Mutations in a nanobody directed at a Clostridium thioredoxin-like protein

The target was the thioredoxin-like fold domain-containing protein from Clostridium tyrobutyricum.

Target sequence: MSDNMKPVHMFVTSWCPYCKQALSWMKELRTEDPKYTDVDIKIIDEERQPEIAKKYDYYYVPTYFVGDTKIHEGVPTKEIVKKVFDDSLK

Starting nanobody, numbered sequentially rather than by an antibody scheme: QVQLVESGGGLVQAGGSLRLSCAASGSISSLNFVGWYRQAPGKQRDFLAVIFGDGSLLYADSVKGRFTISRDNAKNTAYLQMNSLKVEDTAVYYCAAFDPRYSEPPYWGQGTQVTVSS

Structure prediction before any mutation:
């Protein structure tokens, strides 16, 4: 396990089906490779926590940041979600 | 402007089935997904199922295996087949259509009541 994990933020809304799809892929990936269970992804609902969401530079959901780096904004793929996990472990 | 009207709700005994319909009026060519949500009194609106523009499907864990979403593009209508209904499925059911290319909320229907009795 890497000692050098970077924090991950995921920005969502409650109504967004692409956010739900990304969450589903996170579950699948953790089942497929248990090292991903060590990656804590802080899920921020921009409608419930707008004060946190406003600190980050994005427009579309879902959006992933690993540390301060935006990895993805908008319609996701499973490969992009895997990259988020992998980048956090580097 | 897209308008959505849900129908097919009603009273059903636990273990029973209902089929909900969501009829769209106006153009839906710019809309890439149709989804079903529900809201019980005093609770937040919950996601149930979506069919995406490419035909792929996603279900909430709470309804997977019991509910089936489908779409008939020729009729501008989406459906939610609900089987093995439980009392906790009692809620107002909403359909929604959304174009993720824009930052706007989805178009919502007015809702249809589903009541499941024991």
């Amino acid at each position: 396990m890497s000692d050098n994990m970077k924090p991950v933020h995921m920005f969502v809304t409650s109504w967004c089906p692409y956010c739900k799809q990304a969450l589903s892929w996170m579950k699948e990936l953790r089942t497929e490779d248990p090292k991903y269970t060590d990656v804590d992804i802080k899920i921020i609902d921009e409608e419930r926590q707008p004060e946190i969401a406003k600190k980050y530079d994005y427009y579309y959901v879902p959006t992933y940041f690993v540390g301060d780096t935006k990895i993805h904004e908008g319609v996701p793929t499973k490969e992009i979600v895997k990259k988020v996990f992998d980048d956090s472990l580097k | 402007q897209v308008q959505l009207v849900e129908s097919g709700g009603g009273l059903v005994q636990a273990g029973g089935s209902l089929r909900l319909s969501c009829a769209a009026s106006g153009s839906i060519s710019s809309l890439n997904f149709v989804g079903w949500y529900r809201q019980a009194p005093g609770k937040q609106r919950d996601f149930l199922a979506v069919i995406f523009g490419d035909g792929s499907l996603l279900y909430a864990d709470s309804v997977k295996g019991r509910f089936t979403i489908s779409r008939d593009n020729a009729k501008n209508t989406a459906y939610l087949q609900m089987n093995s209904l439980k009392v906790e499925d009692t809620a107002v059911y909403y359909c929604a259509a959304f174009d993720p290319r824009y930052s706007e909320p989805p178009y919502w229907g007015q809702g249809t009541q589903v009541t499941v009795s024991s």

All structures and outcomes here were computed from models of the interface, and none was measured.

The first mutant, Pro100Met + Glu104Arg in the nanobody's CDR3, ranked better than the starting design and became the parent sequence. Pro100 had rested against target Tyr18, whereas Met100 found no lasting partner. Arg104, like the glutamate before it, only grazed target Trp15. These contacts did not explain the gain, and neither mutation could be credited alone.

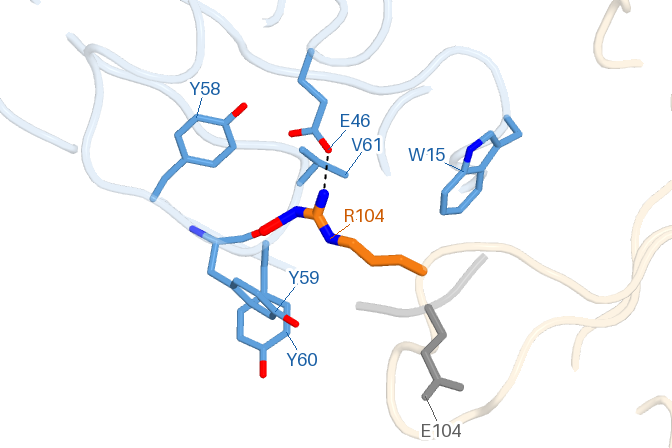
Glu104Arg, with the old side chain in gray, the new one in orange, and target residues including Trp15, Glu46 and Tyr59 in blue. Here and below, any dashes link polar atoms that lie close in one sampled model; the discussion ignores those that don't recur across predictions.

Phe52Leu + Tyr102Phe ranked far worse. In CDR2, Leu52 kept the phenylalanine's contacts with target Pro17 and Tyr18 and also reached Gln21. In CDR3, Tyr102 had lain against target Tyr18, Tyr60 and Val75, but Phe102 held none of them. Binder Tyr37 and Trp108 also lost their packing against target Trp15. Either the missing ring or the missing hydroxyl could have been responsible.

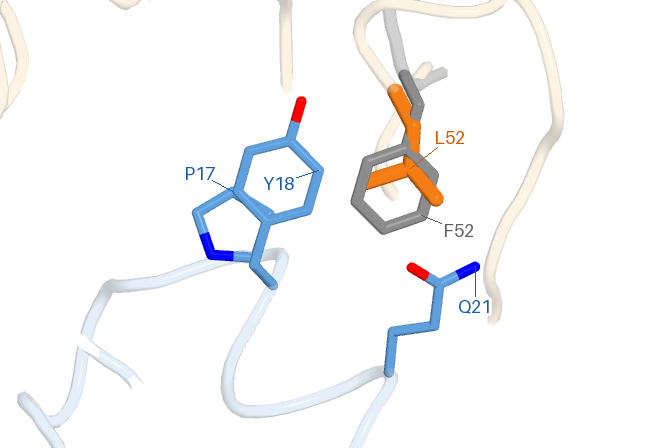
Phe52Leu beside target Pro17, Tyr18 and Gln21.

Leu58Thr + Pro106Leu ranked far worse than the parent sequence. Leu58 in CDR2 had touched target Lys20 and Gln21, and Pro106 in CDR3 had sat against target Trp15. The mutant could not be placed reliably on the target, so no new contacts could be read.

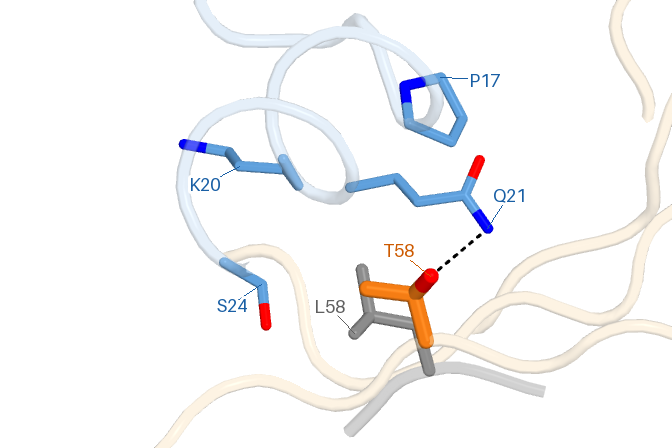
Leu58Thr near target Pro17, Lys20, Gln21 and Ser24.

On its own, Pro106Ala ranked far worse. Alanine gave up the contact with target Trp15, and a new one between binder Arg45 and that tryptophan did not compensate. Proline both stiffens a loop and fits well against aromatic rings, and either property may have mattered.

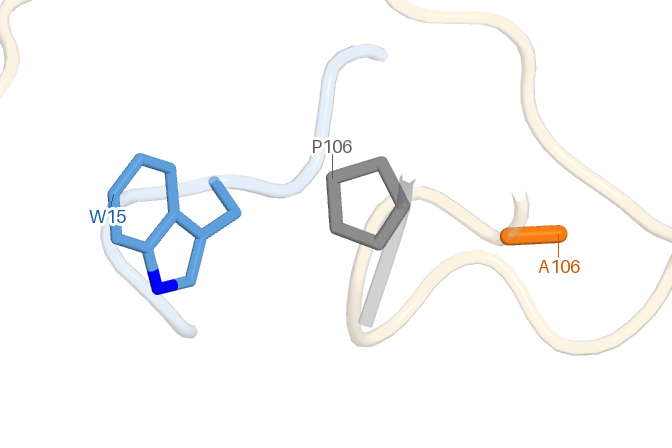
Pro106Ala beside target Trp15.

The CDR1 mutant Phe33Trp ranked worse. The larger ring retained target Pro17 and Tyr18 and extended to Trp15, while binder Arg104 gained contact with target Tyr59. However, binder Asp61 lost its salt bridge to target Lys27, and binder Phe98 left target Pro17. The extra bulk may have shifted how the nanobody sat.

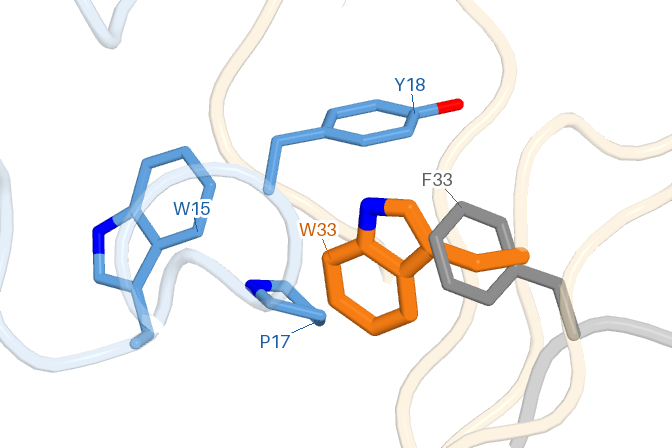
Phe33Trp with target Trp15, Pro17 and Tyr18.

With Phe98His in CDR3, the design ranked worse. Phenylalanine had leaned on target Pro17, whereas histidine met target Trp15, and binder Arg104 again picked up target Tyr59. A more polar ring was perhaps a poorer match for this largely nonpolar patch.

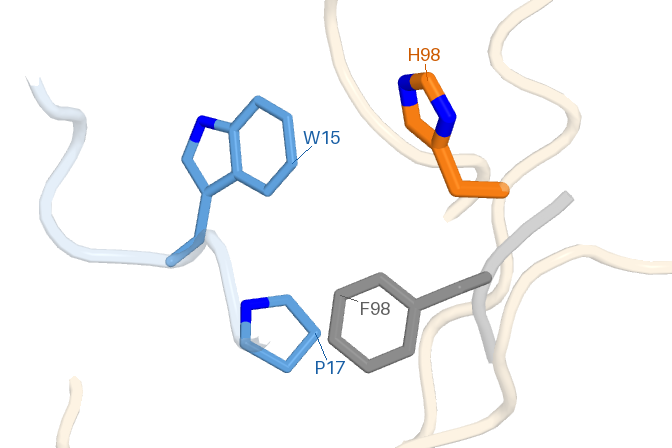
Phe98His near target Trp15 and Pro17.

Phe33Leu + Phe52Ile ranked far worse. Both phenylalanines had covered Pro17 and Tyr18 on the target helix, and with aliphatic replacements no dependable binding arrangement emerged. Hydrophobicity alone seemed insufficient here, although the pair did not reveal which ring mattered more.

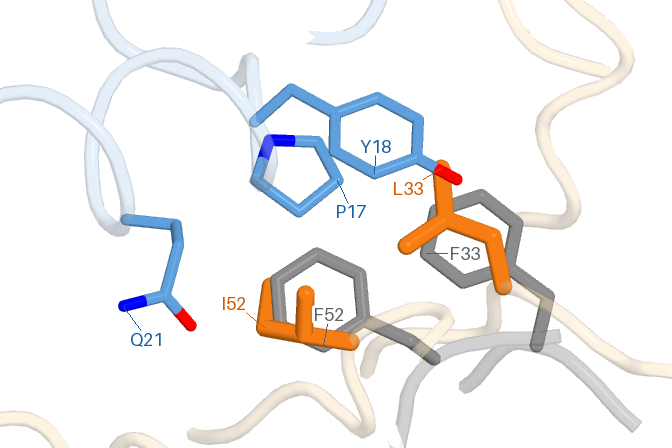
Phe33Leu + Phe52Ile with target Pro17, Tyr18 and Gln21.

Pro105Tyr in CDR3 ranked better and was carried into the parent sequence. Both residues merely brushed target Trp15, and the differences lay elsewhere. Binder Asn32 gained a backbone hydrogen bond to target Tyr18, binder Phe33 reached target Trp15, and binder Leu58 moved from target Gln21 to Pro17. The salt bridge from binder Asp61 to target Lys27 disappeared, as did the contact of binder Phe98 with target Pro17. The benefit was probably indirect, with the loop settling differently once this proline was gone.

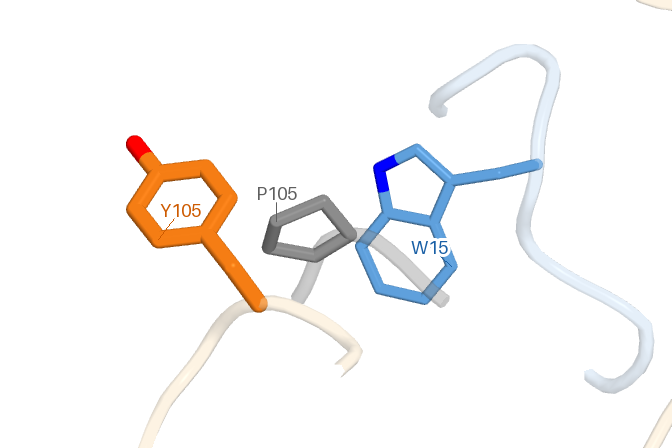
Pro105Tyr beside target Trp15.

Against this new parent sequence, Arg104Gln + Tyr105Phe ranked worse. In the parent, Arg104 now formed a salt bridge with target Glu46, lay along target Tyr59 and hydrogen-bonded to its backbone. Neutral Gln104 still touched and hydrogen-bonded to Tyr59 but lacked the salt bridge, while Phe105 had no stable contact. Backbone hydrogen bonds from binder Asn32 to target Tyr18 and from binder Met100 to target Tyr60 also vanished. The lost charge was a plausible cause, though not an isolated one.

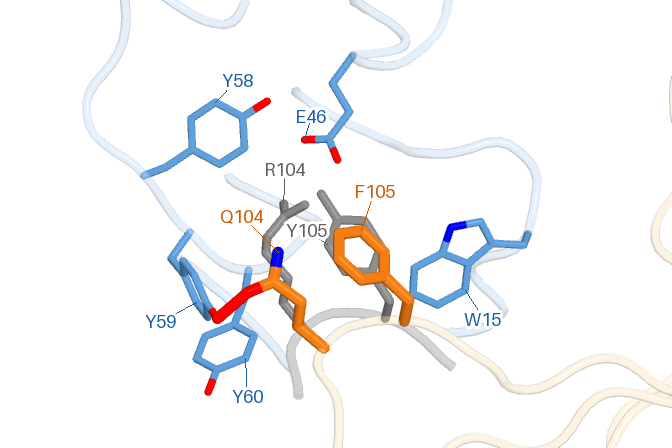
Arg104Gln + Tyr105Phe near target Trp15, Glu46, Tyr59 and Tyr60.

The single mutation Arg104Leu also ranked worse. Leucine settled against target Tyr60 but could supply neither the salt bridge to Glu46 nor the hydrogen bond to the Tyr59 backbone, and binder Phe98 lost target Tyr18. Despite their tyrosines, these target loops appeared to favor a side chain with a charged, hydrogen-bonding tip.

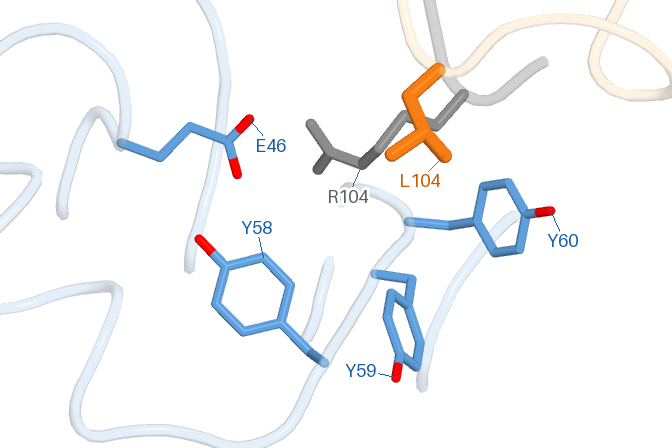
Arg104Leu with target Glu46, Tyr58, Tyr59 and Tyr60.

Val50Thr + Phe98Leu ranked better, and both mutations joined the parent sequence. In CDR2, threonine, which is close to valine in shape, preserved the contact with target Pro17. Phe98 had been pressed against target Trp15 and Tyr18, whereas the smaller Leu98 only skimmed Tyr18. The contacts offered no clear reason for the improvement, and the two effects were not separated.

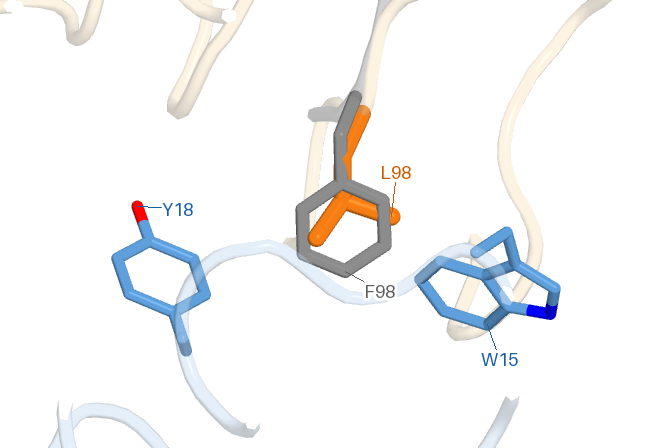
Phe98Leu near target Trp15 and Tyr18.

The Phe52His mutant ranked far worse. Phenylalanine had spanned target Pro17, Tyr18 and Gln21. Histidine kept only the first two, and binder Asn32 no longer nestled against Tyr18. So large a penalty suggested that this face of the helix called for a bigger, less polar ring than imidazole.

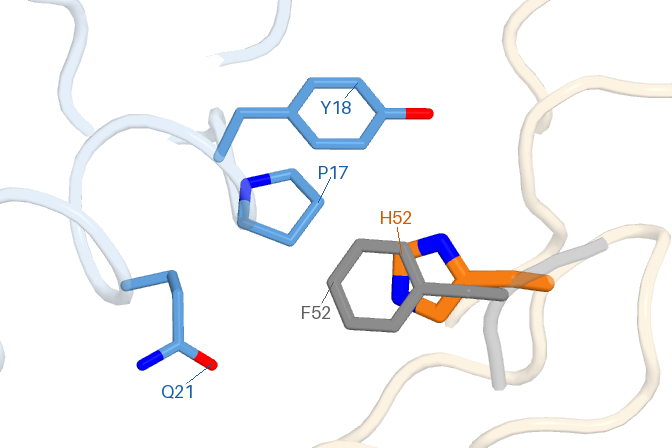
Phe52His beside target Pro17, Tyr18 and Gln21.

Pro106Met likewise ranked far worse. Methionine maintained the contact with target Trp15, and binder Leu98 and Met100 gained contacts with target Tyr18 and Val75, respectively, although binder Phe33 lost Trp15. Since both a short and a long replacement had fared badly, proline's ring shape or backbone constraint probably counted for more than simply touching the tryptophan.

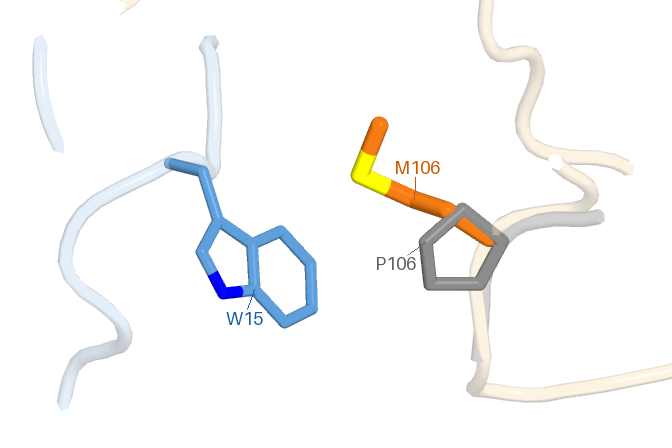
Pro106Met beside target Trp15.

Leu58Phe left the ranking about the same and was not kept. Leucine had contacted target Pro17, while phenylalanine lay farther along, against target Lys20, Gln21 and Ser24. Binder Phe47 took up contact with Pro17, so the exchange may have been roughly even.

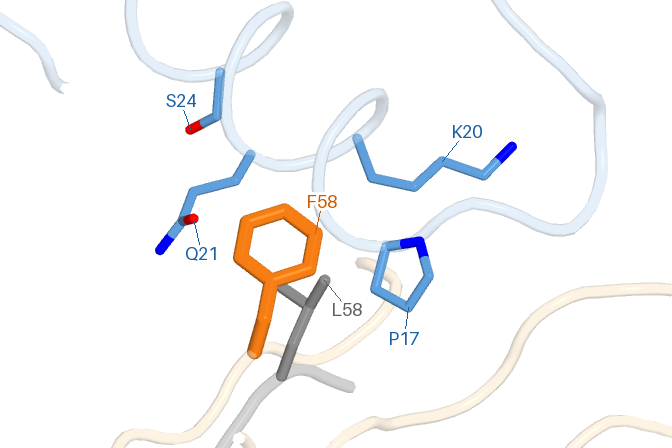
Leu58Phe with target Pro17, Lys20, Gln21 and Ser24.

With Phe52Arg, the design ranked far worse. Arginine retained target Tyr18 but abandoned Pro17 and Gln21. Packing was also lost between binder Asn32 and target Tyr18, and between binder Arg104 and target Tyr60. A flexible, charged chain apparently could not replace the broad nonpolar face of phenylalanine.

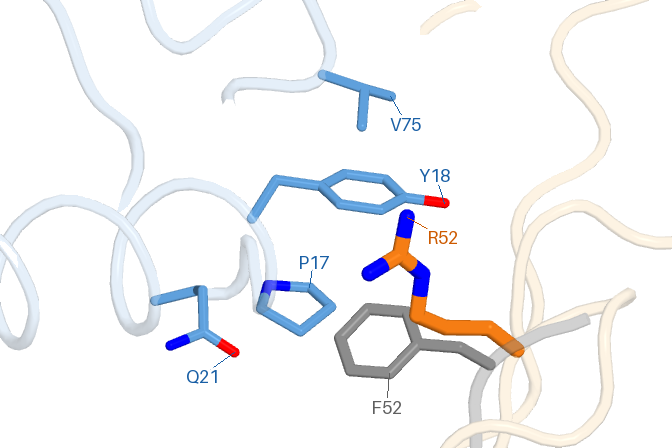
Phe52Arg near target Pro17, Tyr18, Gln21 and Val75.

Leu98Ala ranked worse than the parent sequence. Leucine's marginal contact with target Tyr18 disappeared, with no other contact changes to explain the drop. Leucine may have filled space or supported neighboring binder side chains in a way that a methyl group could not.

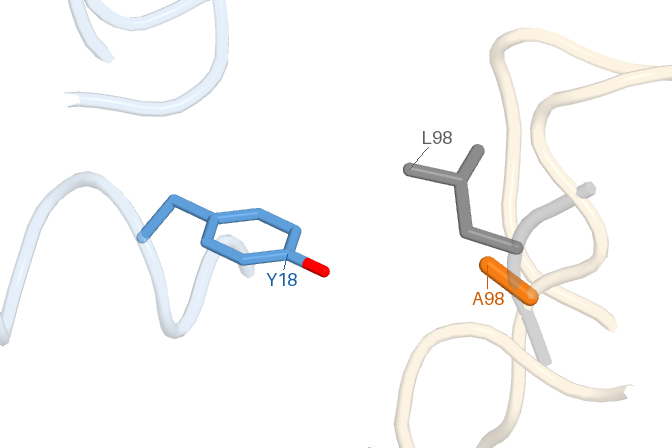
Leu98Ala beside target Tyr18.

The Leu58Gln mutant ranked worse. Glutamine stayed against target Pro17, hydrogen-bonded to its backbone and reached target Lys20, but binder Phe52 lost target Gln21. The new bond may not have repaid that loss and the cost of taking an amide out of water, consistent with nonpolar phenylalanine having been tolerated here.

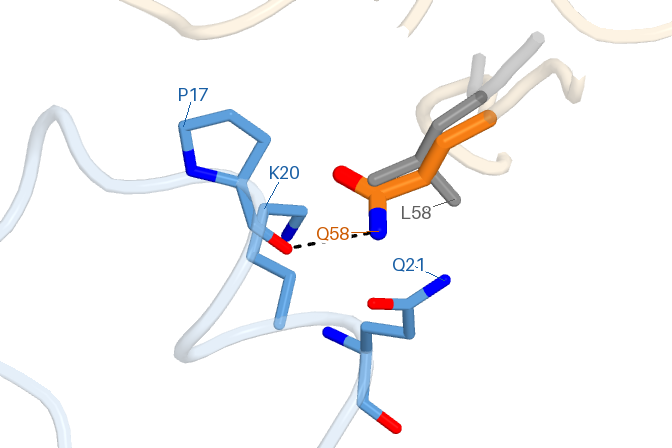
Leu58Gln with target Pro17, Lys20 and Gln21.

Thr50Pro + Arg104Lys ranked far worse. Pro50 still touched target Pro17, and Lys104 reproduced arginine's interactions with target Glu46, Tyr59 and Tyr60. Elsewhere, binder Phe47 gained target Pro17 and binder Phe33 lost target Tyr18. Proline might have distorted the strand leading into CDR2, but a cost from lysine could not be excluded.

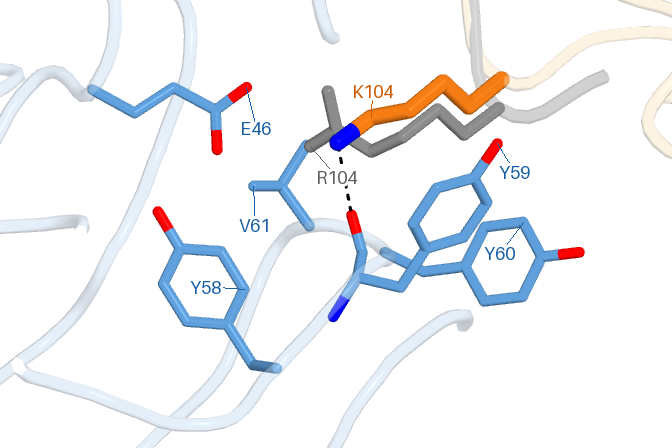
Arg104Lys near target Glu46, Tyr58, Tyr59, Tyr60 and Val61.

The best design overall carried Val50Thr + Phe98Leu + Pro100Met + Glu104Arg + Pro105Tyr. It ranked far better than the starting nanobody, and its interface was predicted with moderate confidence.

Final sequence: QVQLVESGGGLVQAGGSLRLSCAASGSISSLNFVGWYRQAPGKQRDFLATIFGDGSLLYADSVKGRFTISRDNAKNTAYLQMNSLKVEDTAVYYCAALDMRYSRYPYWGQGTQVTVSS

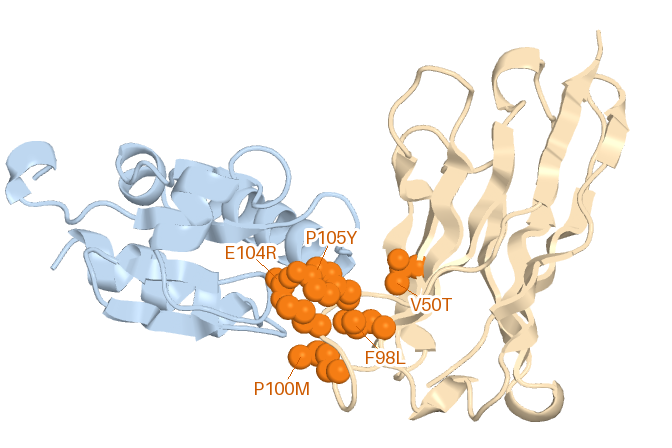
The whole final complex, with the target in pale blue, the binder in pale orange and the side chains that differ from the start as orange spheres.

The predictions favored a binder that covered target Trp15, Pro17 and Tyr18 with rings. Binder Phe33 and Phe52 lay over Pro17 and Tyr18, supported by Asn32, Thr50 and Leu58, while binder Phe47 met target Lys20. Binder Tyr37, Pro106 and Trp108 joined Phe33 around target Trp15, with Tyr37 also hydrogen-bonding to its backbone. At the neighboring target loops, the models preferred arginine at binder position 104, paired with target Glu46 and the Tyr59 backbone, and placed binder Met100 against target Tyr60. Leucine and phenylalanine served about equally at binder position 58. Leucine at 98 and tyrosine at 105 were favored despite making little direct contact.

The predictions argued most strongly against replacing binder Phe52 or Pro106, since every mutant that did so ranked far worse. They also disfavored tryptophan at 33, glutamine at 58, histidine or alanine at 98, leucine at 104, and proline at 50 combined with lysine at 104. Extra contacts were not a dependable guide, as several mutants gained them and still ranked worse.